# Side-chain replacements in a minibinder against a Marinomonas restriction endonuclease subunit S

An arginine in a loop, directly after a proline and a phenylalanine, marked the target site on restriction endonuclease subunit S from Marinomonas. Several other basic residues lay around it.

Target sequence, possibly a single domain: MTTTLGKYVSIGSGYPFRGRIEPSREGDALVVQIRNIDADGEILANELTLTKLPGKKSPDWLLANDILFIAKGTKNTATLVKNLPENTICSPHFFRLRVKPQHNADALAEFICWQLNQEPAQRYFKVSAEGSLQVSIRKKVLEETPFTLPDFETQIKIVNLHRCAMKEIKTYNQLIKNRQLEMTAIASELLNRLTKNA

Starting 76-residue minibinder: SSEEEAEIEREIEELRQEIQDILANQGSLSPEQRERLMKTGDKLMDKLEDSDLSEEVEEDLEDIINLIYYLIEENS

Computed backbone of the complex, before any changes:
């Protein structure tokens, strides 16, 4: 079924800072920044910056199954929040997407995150950025993202297939890396034998 | 008030259009434009913290504030 993203998620801005986010031992919040997302789309929870929030407003703390969307940056990718400390926020570069409570039974956050990273959505973001402002996706543009929401069981199947494919790809890459390391070690051993026998 | 919120929303849209025009024509901010945006960002931040605004207006303010400071950092 074709719809728009904003029907199913609420969208909030990252916490506003007047400039660089300064580390503080006496900080009251951990901040997810773009650099804290690895190449596999996982948030590096042990590398989050502890900082003192500059404003008076209560922060919009991140929850499990929130989606962080990079709105201000070089790529407009989505990342699923899994296990983060309860006092965690996202930086100003992100929007935080959260499945609306009335849709918890028909919209899976991980599926939404998966689809936002697929070519149709990514093409929409690229065209939308070129048509307004290269450096930023507007909240309304994100809300109007064309979106396909199949039944919940299909969403689960697609997410499970994607997870399995990613695990397989990781395994094959590790096997390739292991073979390369093996051949390097063999070469080193052979050369070492040649120099000892000289 | 509803009238104040409408004015805030108009200011946000005008600012967003101004930024878009600058970047389309120049590709970057001049030092004078950067200084003016910094002052505008600070004023909007104060408005966000000191005003009793609807959630919708607060979100729109946060978004434009985050854009302003992002541009200042990218062009510093």
């Amino acid at each position: 079924m074709t719809t728009t993203l904003g029907k199913y998620v609420s969208i909030g801005s990252g916490y506003p800072f007047r400039g660089r986010i300064e580390p503080s031992r006496e900080g009251d919040a951990l901040v997810v920044q773009i650099r804290n997302i690895d190449a596999d789309g996982e948030i590096l929870a042990n590398e989050l910056t502890l900082t003192k929030l500059p404003g008076k407003k209560s922060p919009d703390w991140l929850l499990a199954n929130d989606i962080l969307f990079i709105a201000k940056g070089t790529k407009n990718t989505a990342t699923l929040v899994k296990n983060l400390p309860e006092n965690t926020i996202c930086s100003p570069h992100f929007f935080r997407l959260r499945v609306k409570p009335q849709h918890n039974a028909d919209a899976l956050a991980e599926f939404i995150c998966w689809q936002l990273n697929q070519e149709p959505a990514q093409r929409y973001f690229k065209v939308s950025a070129e048509g307004s402002l290269q450096v930023s996706i507007r909240k309304k543009v994100l809300e109007e993202t064309p979106f396909t929401l199949p039944d919940f069981e299909t969403q689960i199947k697609i997410v499970n297939l994607h997870r399995c494919a990613m695990k397989e790809i990781k395994t094959y890459n590790q096997l390739i890396k292991n073979r390369q390391l093996e051949m390097t070690a063999i070469a080193s051993e052979l050369l070492n034998r040649l120099t000892k026998n000289a | 008030s509803s009238e104040e919120e409408a004015e805030i929303e108009r200011e946000i849209e005008e600012l967003r259009q101004e930024i878009q025009d600058i970047l389309a024509n120049q590709g970057s901010l001049s030092p004078e434009q950067r200084e003016r945006l910094m002052k505008t960002g600070d004023k909007l931040m104060d408005k966000l913290e000191d005003s009793d605004l609807s959630e919708e207006v607060e979100e729109d303010l946060e978004d434009i504030i985050n854009l302003i400071y992002y541009l200042i950092e990218e062009n510093s």

None of these binders was made or assayed; all structures and outcomes were computed.

In the starting model, binder helix 2 paired D42 and D46 with that arginine, target R18, and laid M45 along its loop. Helix 3 met target S13, K57, K72 and H93, while helix 1 reached target R138. Each round applied one or two replacements to the running best, initially this design.

## Round 1

Replacing L to Y at position 23 and E to V at position 49 reduced predicted binding. On helix 1, either residue at 23 only grazed target L133. On helix 2, E49 had rested against target G55, whereas V49 found no stable partner, making it the likelier cause.

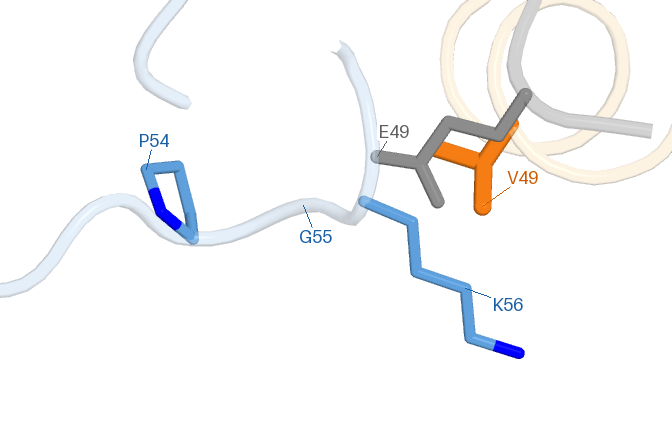
E to V at position 49 near target P54, G55 and K56, with the old side chain gray, the new one orange and target residues blue. Here and below, any dashes link polar atoms that lie close in one sampled model; only those that persist from model to model count as bonds in the text.

## Round 2

With E to W at position 58, the modelled interface deteriorated sharply. This helix 3 residue traded its salt bridge to target K57 for simple packing, and binder N66 lost its hydrogen bond to the target G14 backbone. An indole apparently could not substitute for the charge pair.

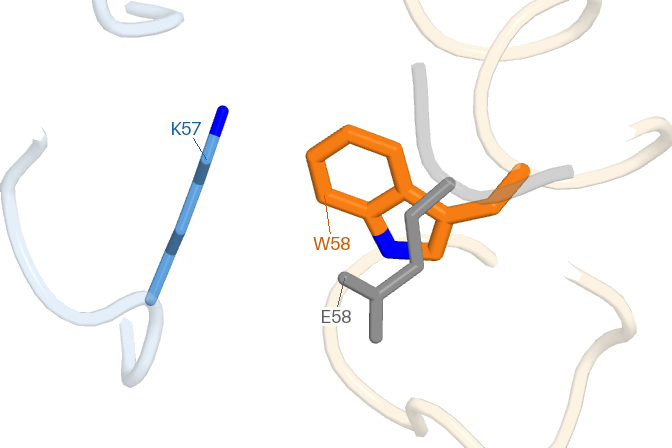
E to W at position 58 beside target K57.

## Round 3

D to V at position 63 was predicted to weaken binding greatly. From helix 3, D63 had paired with target K72 and touched target F95. Valine cannot offset a lysine's charge, a plausible cause, although the variant could not be placed reliably on the target.

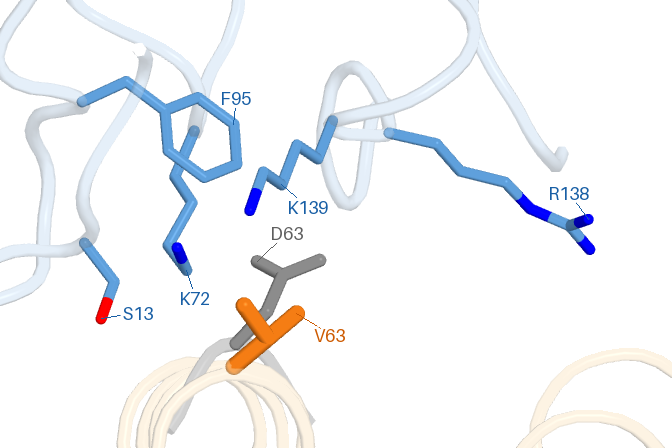
D to V at position 63 with target K72 and F95.

## Round 4

E to W at position 59 with D to P at position 63 underperformed severely in silico. No dependable complex emerged. The pair removed both the carboxylate that bonded to the target S13 backbone and the one facing target K72, and proline may also have distorted helix 3.

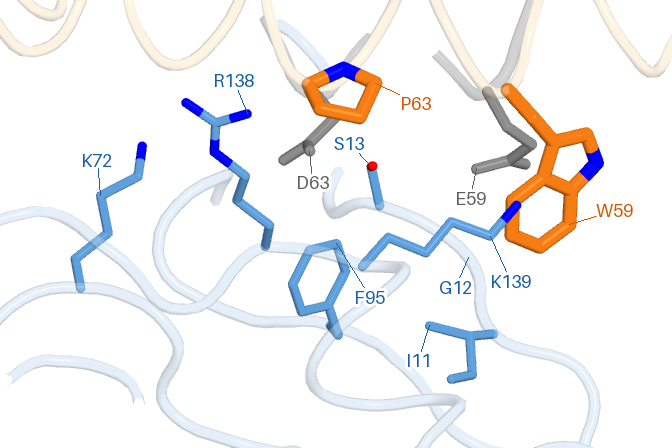
E to W at position 59 and D to P at position 63 near target S13, K72 and F95.

## Round 5

M to A at position 45 and E to Q at position 73 were together expected to hurt considerably. M45 had covered target P16, F17 and R18, but alanine reached only R18. On helix 3, Q73 exchanged a glancing contact with target R20 for a hydrogen bond to the target G19 backbone, seemingly too little to offset the lost packing.

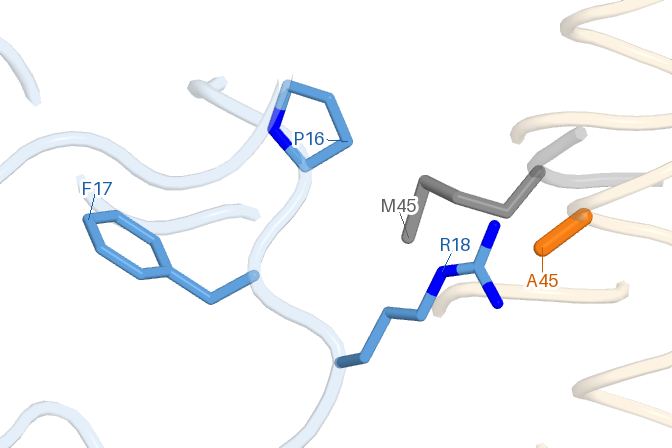
M to A at position 45 against target P16, F17 and R18.

## Round 6

Predicted binding was improved by D to E at position 42, which was carried forward. Both acids formed a salt bridge with target R18. The longer one may have let the helices settle differently: binder E49 also engaged that arginine, while binder Y69 moved from it to target F17 and P92.

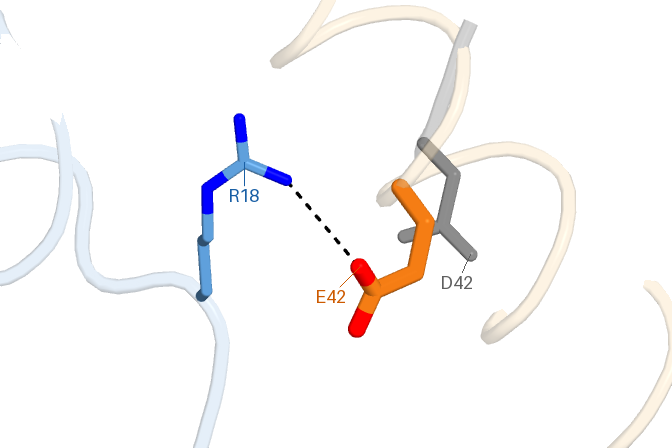
D to E at position 42 beside target R18.

## Round 7

D to Y at position 46 plus E to Q at position 59 greatly reduced predicted binding. In the running best, these acids paired with target R18 and K139, respectively. Y46 scarcely reached the arginine, and Q59 offered only hydrogen bonds to target S13 and K139. Giving up two charge pairs probably explained the decline.

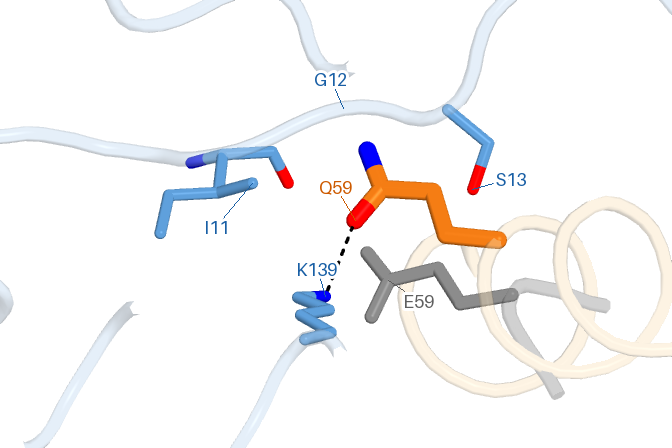
E to Q at position 59 near target S13 and K139.

## Round 8

After M to Y at position 45 and Y to W at position 69, the modelled interface improved, and both entered the running best. Y45 kept methionine's contacts, reached target G55 and hydrogen-bonded to the target P16 backbone. W69 extended beyond target F17 and P92 to G19, I21 and H93, also bonding to the G19 backbone. Large rings bearing a hydrogen-bond donor seemed to suit these loops, though neither replacement was tested alone.

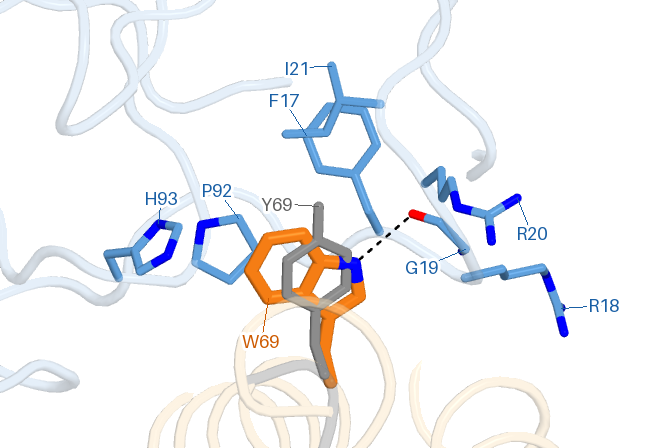
Y to W at position 69 among target F17, G19, I21, P92 and H93.

## Round 9

The variant with E to D at position 13 and N to S at position 66 underperformed in silico. On helix 1, the shorter D13 lost the salt bridge to target R138. S66 hydrogen-bonded to target P92 and H93 but surrendered asparagine's contacts with target G14, P16 and K72. Lost reach at either position could have been responsible.

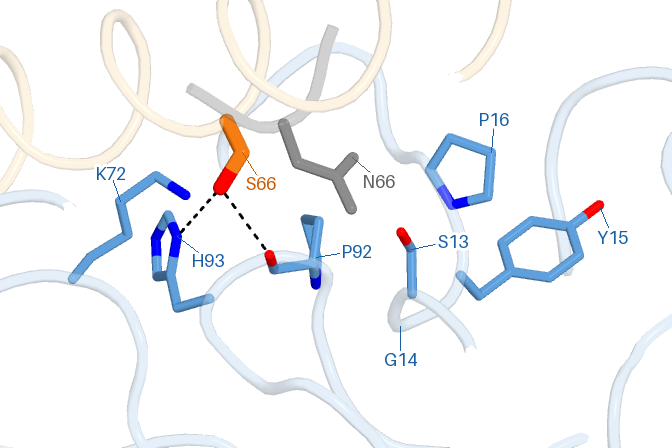
N to S at position 66 near target G14, P16, K72, P92 and H93.

## Round 10

G to Y at position 27 left predicted binding essentially unchanged and was not kept. This binder loop position, previously without a lasting contact, now leaned on target L133. Other contacts came and went, so any peripheral gain may have been cancelled out.

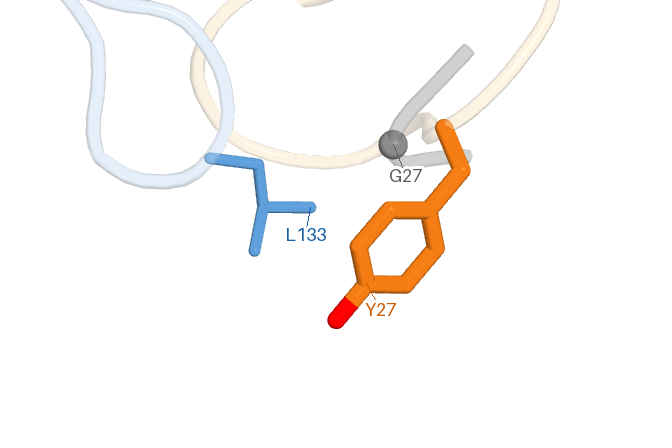
G to Y at position 27 beside target L133, with the old binder superimposed on the new pose.

## Round 11

E to Q at position 49 with W to H at position 69 was predicted to weaken binding substantially. Q49 retained a bond to the target K56 backbone but lost the salt bridge to target R18. H69 still bonded to target G19, yet no longer covered target F17 or I21. Hydrogen bonds apparently did not make up for lost charge and ring area.

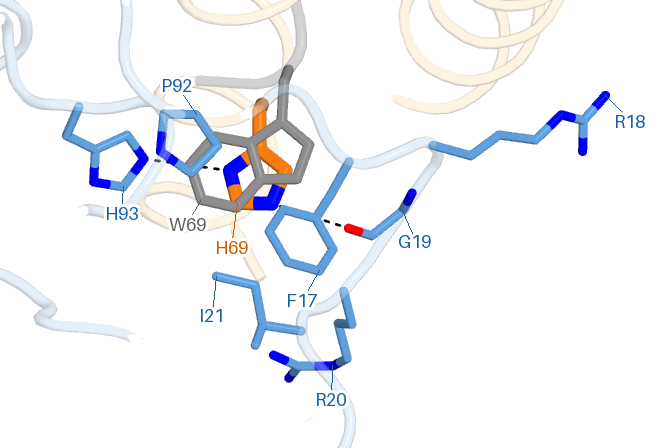
W to H at position 69 among target F17, G19, I21, P92 and H93.

## Round 12

With A to Q at position 24 and E to R at position 59, the modelled interface deteriorated markedly. Position 24, on helix 1, had no persistent partner before or after. The charge reversal was the likelier cause, removing the salt bridge to target K139 and placing a positive charge near target R96.

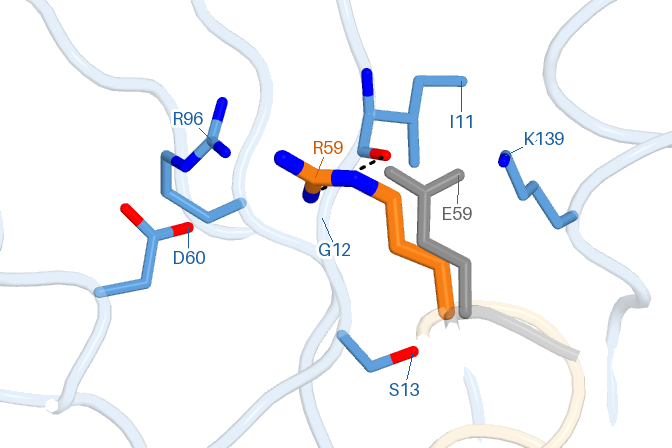
E to R at position 59 near target S13, R96 and K139.

## Round 13

Y to M at position 45 and E to D at position 49 reduced predicted binding steeply. Of tyrosine's broad footprint, methionine kept only packing against target P16. D49 still held target G55 and K56 but not R18. Both positions thus let go of the arginine, and their effects could not be separated.

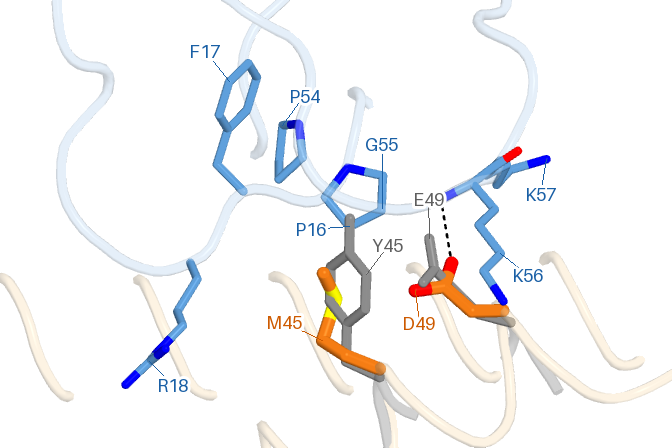
Y to M at position 45 and E to D at position 49 with target P16, R18, G55 and K56.

## Round 14

Y to D at position 70 with E to S at position 73 was expected to hurt badly. On helix 3, Y70 had lain against target K72, G73 and H93. D70 still touched the histidine and paired with the lysine, but binder D63 lost its own bridge there, suggesting that the acids competed. S73 gave up contact with target G19 and R20.

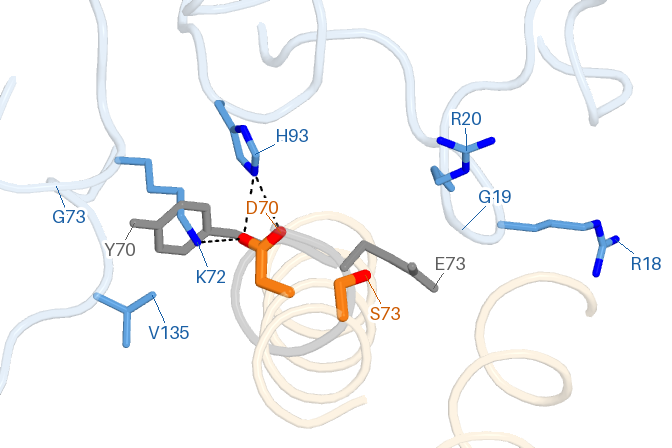
Y to D at position 70 and E to S at position 73 near target G19, R20, K72 and H93.

## Round 15

E to D at position 49 together with E to D at position 59 outperformed the running best in silico, and both were kept. D49 preserved glutamate's contacts with target R18, G55 and K56. D59 held its bridge to target K139 and added hydrogen bonds to target S13. The backbones of binder L48 and S51 also bonded to target K57, perhaps because shorter acids allowed a closer approach. D49 had appeared in round 13 too, so it was evidently tolerated alongside Y45 and D59, but its own contribution remained unknown.

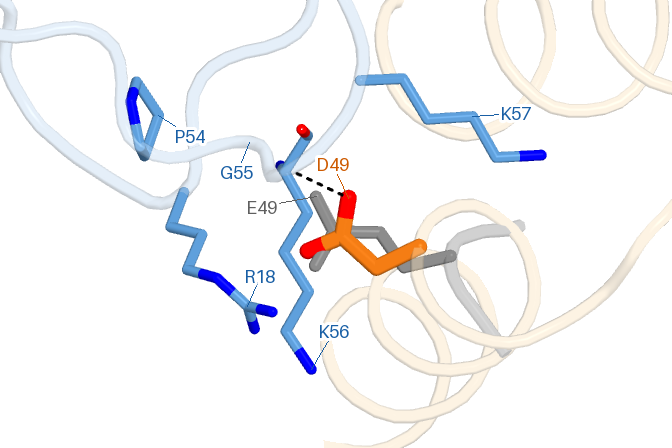
E to D at position 49 with target R18, G55, K56 and K57.

## The final design and what the predictions favored

The round 15 design was the best overall, carrying E42, Y45, D49, D59 and W69. It far outperformed the start in silico, with a confidently modelled interface.

Final sequence: SSEEEAEIEREIEELRQEIQDILANQGSLSPEQRERLMKTGEKLYDKLDDSDLSEEVEDDLEDIINLIWYLIEENS

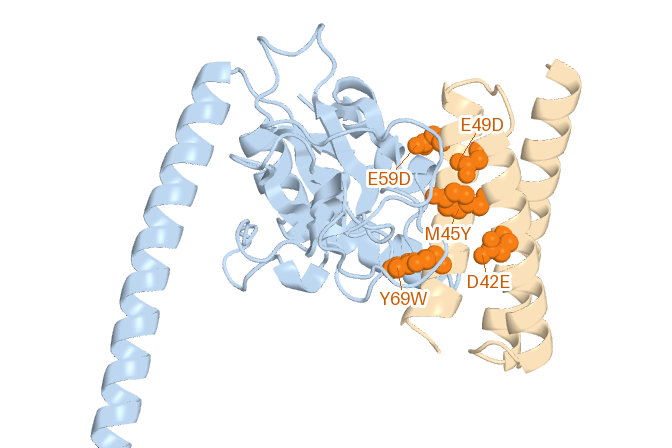
The final complex, with the target pale blue, the binder pale orange and side chains that differ from the start as orange spheres.

The predictions favored an aromatic center surrounded by acids. Binder Y45 and W69 covered the target loop from P16 to I21 and bonded to its backbone, while binder N66 and Y70 lay against the patch around target K72. Around them, binder acids met target bases: 46 and 49 with R18, 58 with K57, 59 with K139, 63 with K72, and 13 with R138. The best combination used aspartate at 49 and 59 but glutamate at 13 and 42, although the final contacts did not explain the advantage of E42.

The predictions disfavored neutralizing or reversing those acids, shrinking the side chains at 45, 66 or 69, and putting an acid at 70. Among these losses, only those at 58 and 63 were isolated by single replacements; the rest were inferred from pairs.